# Side-chain substitutions in a nanobody against a DUF2750 protein

The target was a DUF2750 domain-containing protein from Bacteroidota, possibly a single domain of it: MSKLNFEKMGDNERYAFLIESAVKNREIWLLKATEGMYAMLEDDNGNQYIPVWPEMKAAADYANDGWEDYTTDRMGIGEYLEWMNELDEDKILVAAFPITGKPIIPINPKVIKEHISNEMNAD

The starting binder was a nanobody (VHH), numbered sequentially along its chain: QVQLVESGGGLVRTGGSLRLSCAASGSDSGFYFAKWYRQAPGLQREWIATIGRSGTTFYASSVEGRFTGSRENEETVYLYLNNLEPEDTAVYYCEVLGRRSFRFYWGQGTQVTVSS

Predicted starting complex, target first:
């Protein structure tokens, strides 16, 4: 998918694409700062979100739009699912497939874990 | 502040074994997961294993079946290197994601040298 095509997707389409791609490619993409943190988004209420992308290029495109000190980081889907349990306990949310200039799509770590797991098991 | 120390490297012959340790210390030194990487001279760092907080393990295909990770506690993981080959010669690094700080920490690395 090109950057322009992703920008035309609605929220539900982007979320579905994220889940499907994560299962198909067995990976999920994050942004990691040169000072050794994952990128964290924050809303006006102080809620904290870990952004994730379906593809390296989608994450890189986001970084080029104001997060230039961040680079892409691949996580295997199994590693991600294990981590989501702990993020839920720590009240850290997920921002599903953010696009610069659009509202974030918030999701609970347990919920995205369930959706990925269900997709992995679907026939 | 978290300090991370790798240890257990050394010189071994082809077919030999080593146990590497990665230990975190300092205030709030628990971590979500630990990743093992290695870097041979002049090459890029290569991911080789991830050990989750529950002890679940994940491996790169280049080491699967020969290397085994384990987690002793919230602050310490091991990597058992078996059937070592000269191509495994590298500095081995541990990276952890600190649970409270939400920052990555690296140790100084431990040298593994496998002779023919």
């Amino acid at each position: 998918m090109s950057k322009l095509n992703f920008e035309k997707m609605g929220d539900n389409e982007r979320y579905a694409f994220l889940i499907e791609s994560a299962v198909k490619n067995r990976e999920i993409w994050l942004l990691k700062a040169t000072e050794g943190m994952y990128a964290m988004l924050e809303d006006d209420n102080g809620n904290q979100y870990i952004p994730v992308w379906p593809e390296m290029k989608a994450a890189a495109d986001y970084a080029n739009d104001g997060w230039e000190d961040y680079t892409t980081d691949r996580m295997g889907i199994g590693e991600y699912l294990e981590w989501m349990n702990e993020l839920d306990e720590d009240k850290i949310l997920v921002a599903a497939f953010p696009i610069t200039g659009k509202p974030i799509i918030p999701i609970n770590p347990k919920v995205i874990k369930e959706h990925i797991s269900n997709e992995m098991n679907a026939d | 502040q978290v300090q991370l120390v790798e240890s257990g490297g050394g010189l071994v012959r082809t077919g030999g074994s080593l146990r590497l340790s990665c230990a975190a210390s300092g205030s709030d030194s628990g971590f979500y997961f630990a990743k093992w990487y290695r870097q041979a001279p002049g090459l890029q760092r290569e991911w080789i294993a991830t050990i989750g907080r529950s002890g679940t393990t994940f491996y790169a295909s280049s080491v699967e079946g020969r290397f085994t990770g384990s987690r002793e506690n919230e602050e310490t993981v091991y990597l058992y290197l078996n059937n070592l080959e000269p191509e495994d010669t590298a500095v081995y690094y541990c990276e952890v994601l600190g649970r409270r700080s939400f920052r990555f920490y690296w140790g100084q690395g431990t040298q593994v040298t496998v002779s023919s």

All structures and binding outcomes are in silico predictions rather than measurements.

## 1. F102Y

The F102Y variant was classified as reducing predicted affinity relative to the starting design, which served as the reference. Binder Phe102, in CDR3, had packed against a hydrophobic cluster formed by target Met40, Ile50, Trp83, Leu87 and Ile92. Tyrosine retained only Met40 and Ile92, suggesting that its hydroxyl group was difficult to accommodate among nonpolar side chains. Binder Arg53 gained a backbone hydrogen bond with target Glu86 and a salt bridge with Glu89, but these apparently did not compensate. Phe102 was retained.

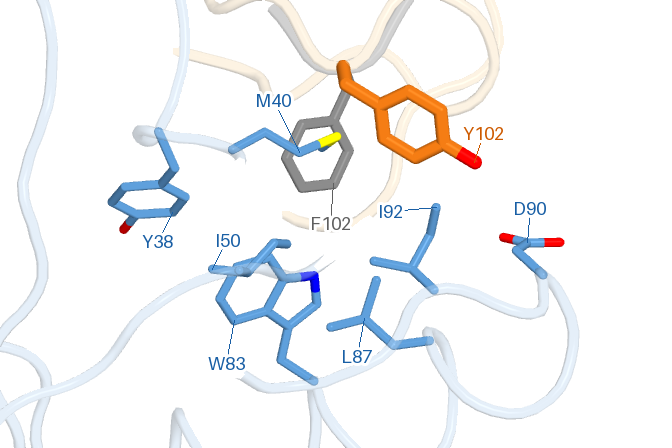
The F102Y site with target Met40, Ile50, Trp83, Leu87 and Ile92, showing the old side chain in gray, the new one in orange and target residues in blue. Throughout, dashed lines are the polar contacts of just the one model drawn; the text counts only contacts that most of the models share.

## 2. E95Q

The E95Q form of the binder was predicted to grip the target far less tightly than the reference. Binder Glu95, in CDR3, had formed a salt bridge with Lys32 on a target strand. Glutamine is almost the same size and can form hydrogen bonds, but it carries no charge. The variant could not be placed reliably on the target, so its contacts were unknown. Because the substitution changed shape so little, loss of the ion pair was the likeliest cause. Glu95 stayed.

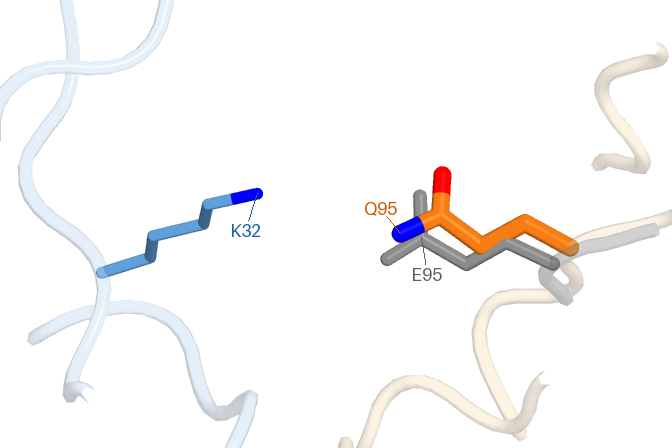
The E95Q substitution beside target Lys32.

## 3. F104M

The binder with F104M was expected to bind less avidly than the reference. The ring of binder Phe104, in CDR3, had rested against target Lys32, Gly36 and Tyr38, while its backbone formed a hydrogen bond with that of Gly36. Methionine preserved the bond and the packing on Gly36 but lost the other two partners. The neighboring binder Arg103 also lost its packing against target Met37. A flexible chain, although hydrophobic, seemed a poor replacement for a broad, flat ring, and the substitution was discarded.

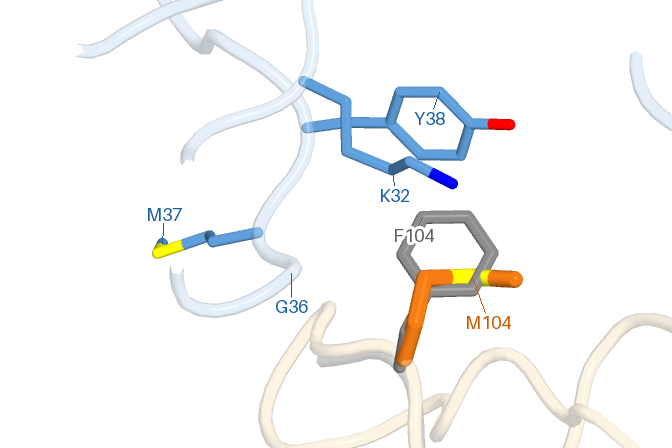
The F104M substitution with target Lys32, Gly36, Met37 and Tyr38.

## 4. Y32I/F104Y

For Y32I/F104Y, the prediction was a large reduction in binding. Binder Tyr32, in CDR1, had lain against the helical target residues Trp83, Glu86, Leu87 and Asp90, forming a hydrogen bond with Asp90. Isoleucine has neither the reach nor the hydroxyl of tyrosine. The second substitution added a hydroxyl to the binder ring that lay against target Lys32 and Tyr38. No dependable model of the complex emerged, and this variant alone could not apportion the loss between the two sites. Neither substitution was kept.

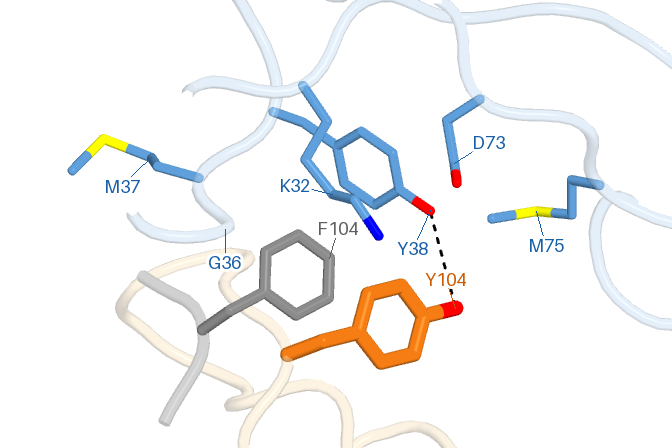
The F104Y substitution of this pair, with target Lys32, Gly36, Met37, Tyr38, Asp73 and Met75.

## 5. F33H

The F33H variant fell into the affinity-reducing class of predictions. Binder Phe33, in CDR1, had packed against target Met75 and Trp83. Histidine made only glancing contact with these residues and with Tyr38. Although aromatic, its ring is smaller and more polar than that of phenylalanine, and it probably covered this nonpolar surface less effectively. The reference remained unchanged.

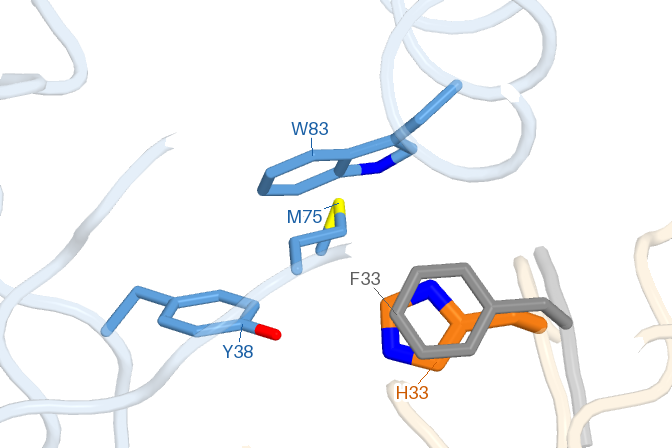
The F33H substitution with target Tyr38, Met75 and Trp83.

## 6. T56V/L97I

The T56V/L97I form was modelled as holding the target less tightly than the reference. In binder CDR2, Thr56 had only grazed target Glu82, whereas valine packed against it. In CDR3, Leu97 had contacted both target Tyr38 and Trp83, whereas isoleucine reached only Tyr38. Binder Phe102 lost its packing on Trp83 as well.

Elsewhere, binder Phe33 gained contact with target Tyr38, and binder Arg53 formed a backbone hydrogen bond with Glu86 and replaced Arg99 as the salt-bridge partner of Glu89. Moving the branch point closer to the backbone at position 97 may have disturbed packing around Trp83, but the substitutions were not tested separately. Both were set aside.

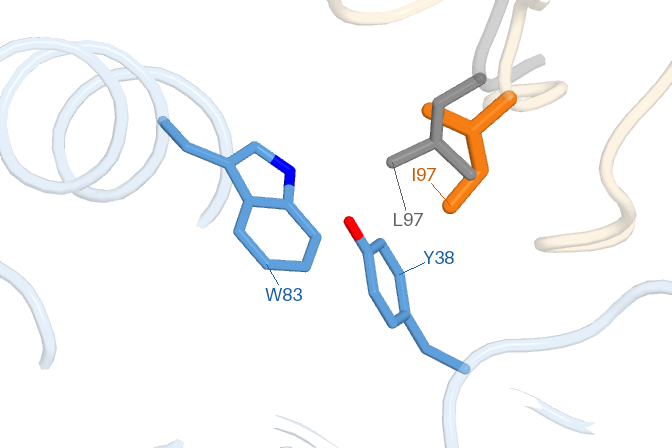
The L97I substitution of this pair, with target Tyr38 and Trp83.

## 7. F104Y

The binder carrying F104Y alone was expected to bind less avidly than the reference. Tyrosine kept the packing on target Lys32 and Tyr38 and the backbone bond to Gly36, although it no longer packed on Gly36. It added a hydrogen bond to Tyr38, as did the backbone of binder Phe102. Binder Arg53 again bonded with target Glu86 and took over Glu89 from Arg99.

However, the salt bridge between binder Glu95 and target Lys32 disappeared. Given the result for E95Q, this loss plausibly outweighed the new hydrogen bonds, and Phe104 was retained. The milder decline than with Y32I/F104Y also implied that Y32I had contributed to the loss in that pair.

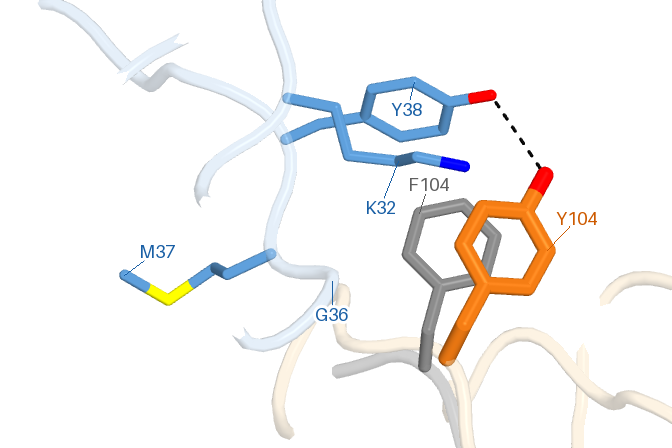
The F104Y substitution with target Lys32, Gly36, Met37 and Tyr38.

## 8. Y32D/F58Y

Y32D/F58Y was predicted to reduce binding sharply. Aspartate at binder position 32 removed the ring that had covered target Trp83 and Leu87 and introduced a negative charge where Glu86 and Asp90 could repel it. F58Y added a hydroxyl to a CDR2 ring that had packed against target Gly78, Glu79 and Glu82. The bound arrangement was too uncertain to yield new contacts. Chemistry made Y32D the stronger suspect, although neither substitution was isolated, and both were dropped.

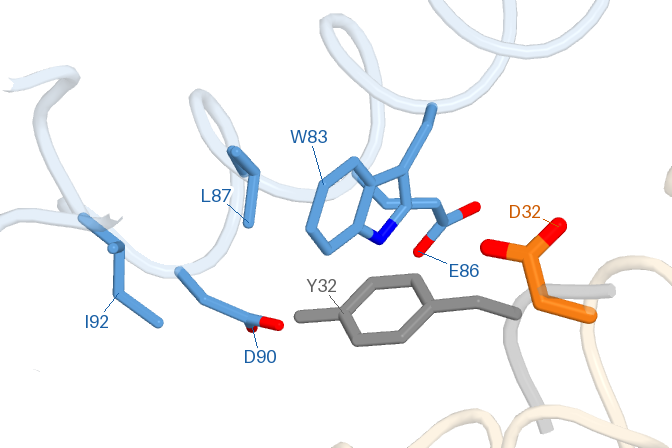
The Y32D substitution of this pair, with target Trp83, Glu86, Leu87, Asp90 and Ile92.

## 9. G30R/T56N

The computed classification of G30R/T56N was affinity-reducing. Binder position 30, in CDR1, had no consistent contact with the target as either glycine or arginine. At position 56, asparagine turned a marginal contact with target Glu82 into packing and a hydrogen bond. These contacts did not explain the decline. Replacing glycine might have restricted the loop, but that remained conjecture, and the reference was kept.

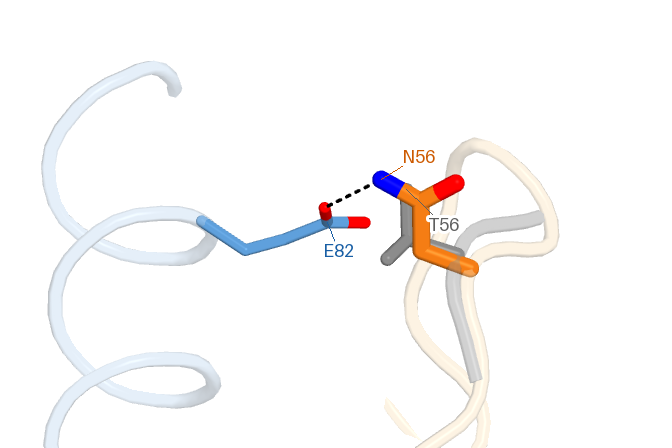
The T56N substitution of this pair, beside target Glu82.

## 10. R99Y

The R99Y form was predicted to grip the target about as tightly as the reference. Binder Arg99, in CDR3, had formed salt bridges with target Glu89 and Asp90. Tyrosine made no lasting contact, while binder Arg53 gained a backbone hydrogen bond with target Glu86. Unlike the ion pair at binder Glu95, these salt bridges appeared dispensable, perhaps because water competed well for the charged groups or the new bond offset their loss. With no advantage from the substitution, Arg99 stayed.

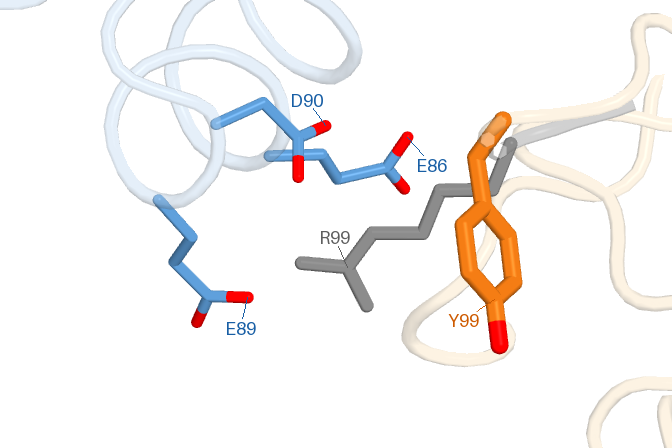
The R99Y substitution with target Glu86, Glu89 and Asp90.

## 11. T50S

The binder with T50S was expected to bind about as avidly as the reference. Binder Thr50, in CDR2, had packed against target Glu79 and formed a hydrogen bond with it. Serine preserved both interactions, so the extra methyl group of threonine seemed to contribute little. The starting design remained the reference.

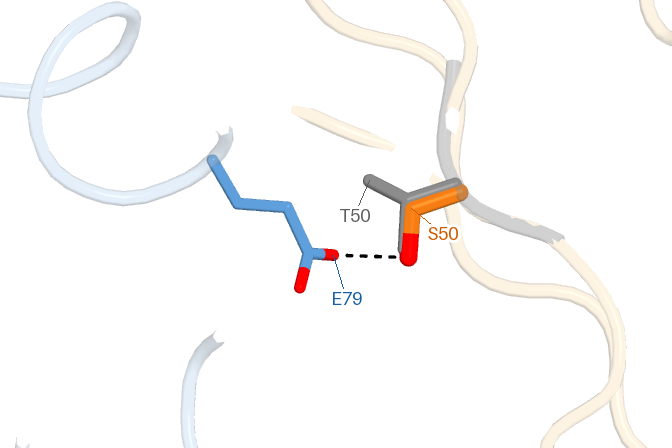
The T50S substitution beside target Glu79.

## 12. F58W

For F58W, the prediction was enhanced binding. Tryptophan at binder position 58 packed against the same helical target residues as phenylalanine had: Gly78, Glu79 and Glu82. Glycine leaves the helix backbone accessible, and glutamates offer nonpolar methylene groups beneath their charged tips. The larger indole ring probably covered this surface more fully, even without acquiring a new partner. The F58W variant became the reference.

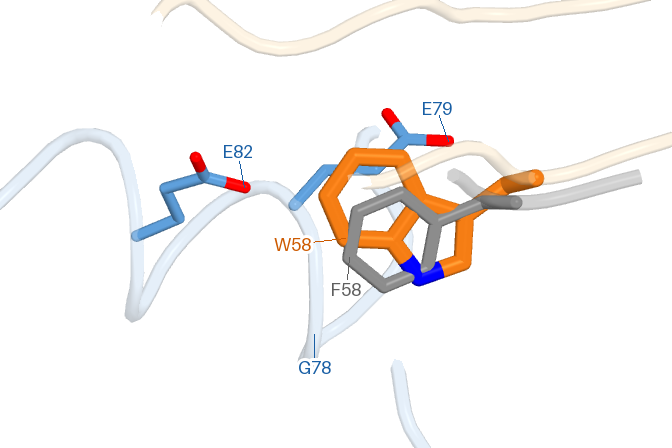
The F58W substitution with target Gly78, Glu79 and Glu82.

## 13. R53Y

Added to the new reference, R53Y was classified as enhancing predicted affinity. Binder Arg53, in CDR2, had packed against target Glu86 without forming a salt bridge in that design. Tyrosine maintained the packing, and binder Arg99 now packed against Glu86 too. A rigid ring may have fitted along the glutamate better than a flexible arginine, while helping to settle Arg99. Thus an acidic neighbor did not necessarily call for a basic side chain. R53Y was carried forward with F58W.

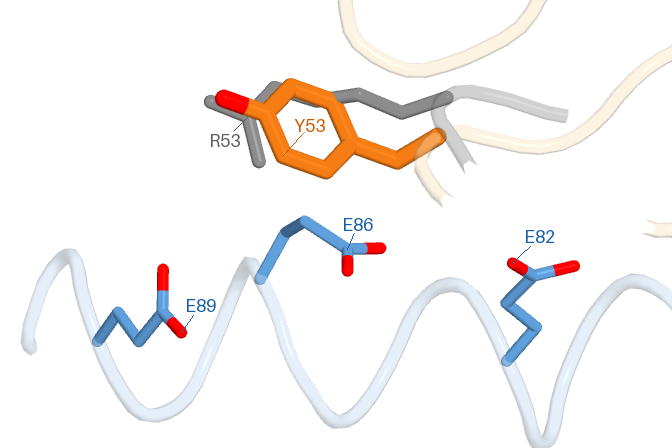
The R53Y substitution with target Glu82, Glu86 and Glu89.

## 14. T50Y/G52A

The T50Y/G52A form was modelled as gripping the target more tightly than the reference. Binder Tyr50 packed against target Glu79, as threonine had. Nearby in CDR2, Gly52 had scarcely reached target Glu82, whereas the methyl group of alanine packed against it. Two polar interactions present in the reference were lost: a salt bridge from binder Lys35 to Glu79 and a hydrogen bond from binder Thr56 to Glu82.

Closer packing along the helix may have more than repaid these losses, although neither substitution could be credited individually. Both were incorporated into the reference.

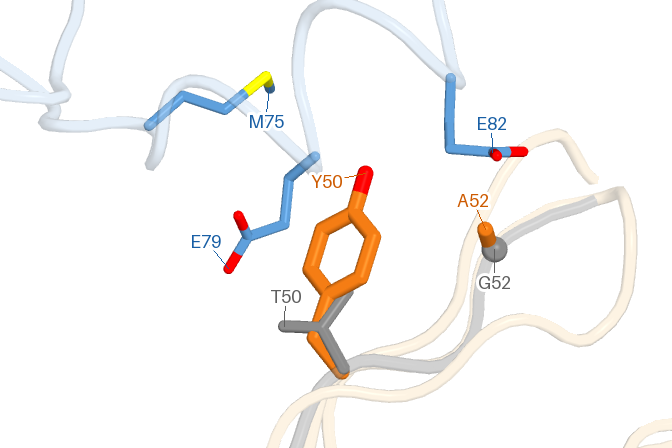
The T50Y and G52A substitutions with target Met75, Glu79 and Glu82.

## 15. A52N

The binder with A52N was expected to bind far less avidly than the reference. Binder Ala52 had sat directly against target Glu82, and with asparagine no credible bound arrangement was obtained. Since both glycine and alanine had been accommodated, the larger, polar amide probably exceeded the available space. Ala52 was retained.

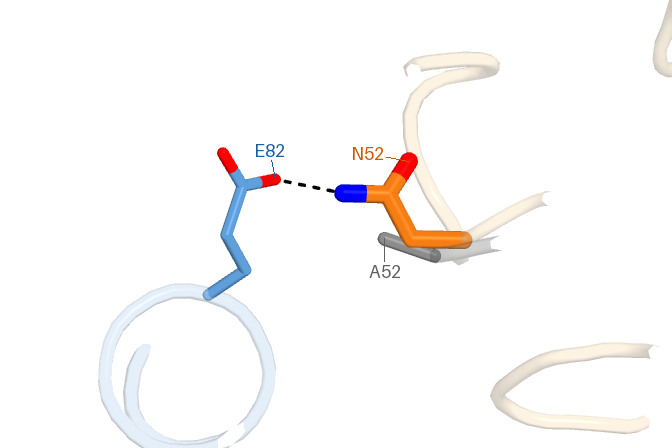
The A52N substitution beside target Glu82.

## 16. K35N/F104G

K35N/F104G was predicted to reduce binding greatly. Binder Lys35, in CDR1, had only brushed target Asp73, whereas Phe104 had packed against target Lys32, Gly36, Met37 and Tyr38 and formed its backbone bond with Gly36. Asparagine removed a positive charge, and glycine removed the entire ring while making the backbone more flexible. The complex could not be modelled with confidence. Earlier results at position 104 pointed to F104G, but a contribution from K35N could not be excluded. Neither was adopted.

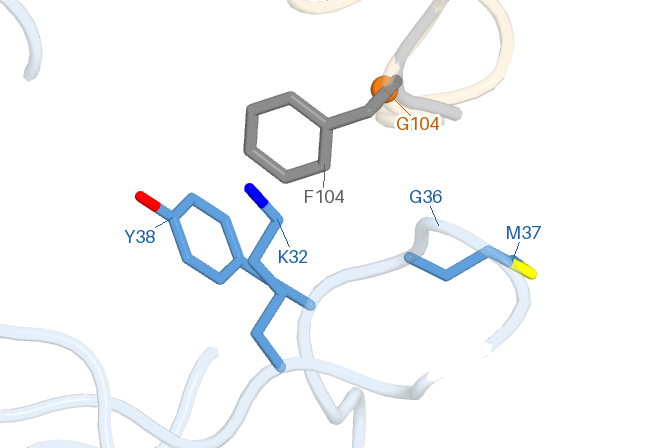
The F104G substitution of this pair, laid onto the reference pose, with target Lys32, Gly36, Met37 and Tyr38.

## The resulting design

The best design overall was T50Y/G52A/R53Y/F58W, with all four substitutions in CDR2. Its interface was modelled with confidence, and it was predicted to bind far better than the starting nanobody.

Its sequence was: QVQLVESGGGLVRTGGSLRLSCAASGSDSGFYFAKWYRQAPGLQREWIAYIAYSGTTWYASSVEGRFTGSRENEETVYLYLNNLEPEDTAVYYCEVLGRRSFRFYWGQGTQVTVSS

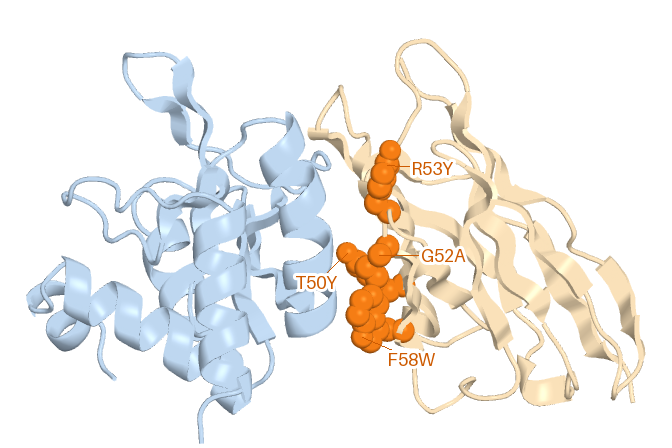
The whole final complex, with the target in pale blue, the binder in pale orange and the side chains that differ from the start as orange spheres.

## What the target favored

The predictions favored a nonpolar core around target Trp83, supplied by binder Phe33, Leu97 and Phe102. Histidine at 33 and tyrosine at 102 were disfavored. Binder Tyr32 combined ring packing with a hydrogen bond to target Asp90 and seemed worth preserving, although it was only ever changed in pairs. Near target Lys32, the predictions favored a negative charge at binder position 95 and phenylalanine at 104, rather than methionine or tyrosine.

Along the acidic helix bearing target Glu79, Glu82 and Glu86, they favored aromatic packing: tryptophan at binder position 58, tyrosine at 53, and tyrosine at 50 together with a small alanine at 52. The salt bridges of binder Arg99 appeared optional. The changes to avoid were neutralizing Glu95, crowding position 52, making the core more polar, and accepting new hydrogen bonds at the expense of core packing or the ion pair with target Lys32.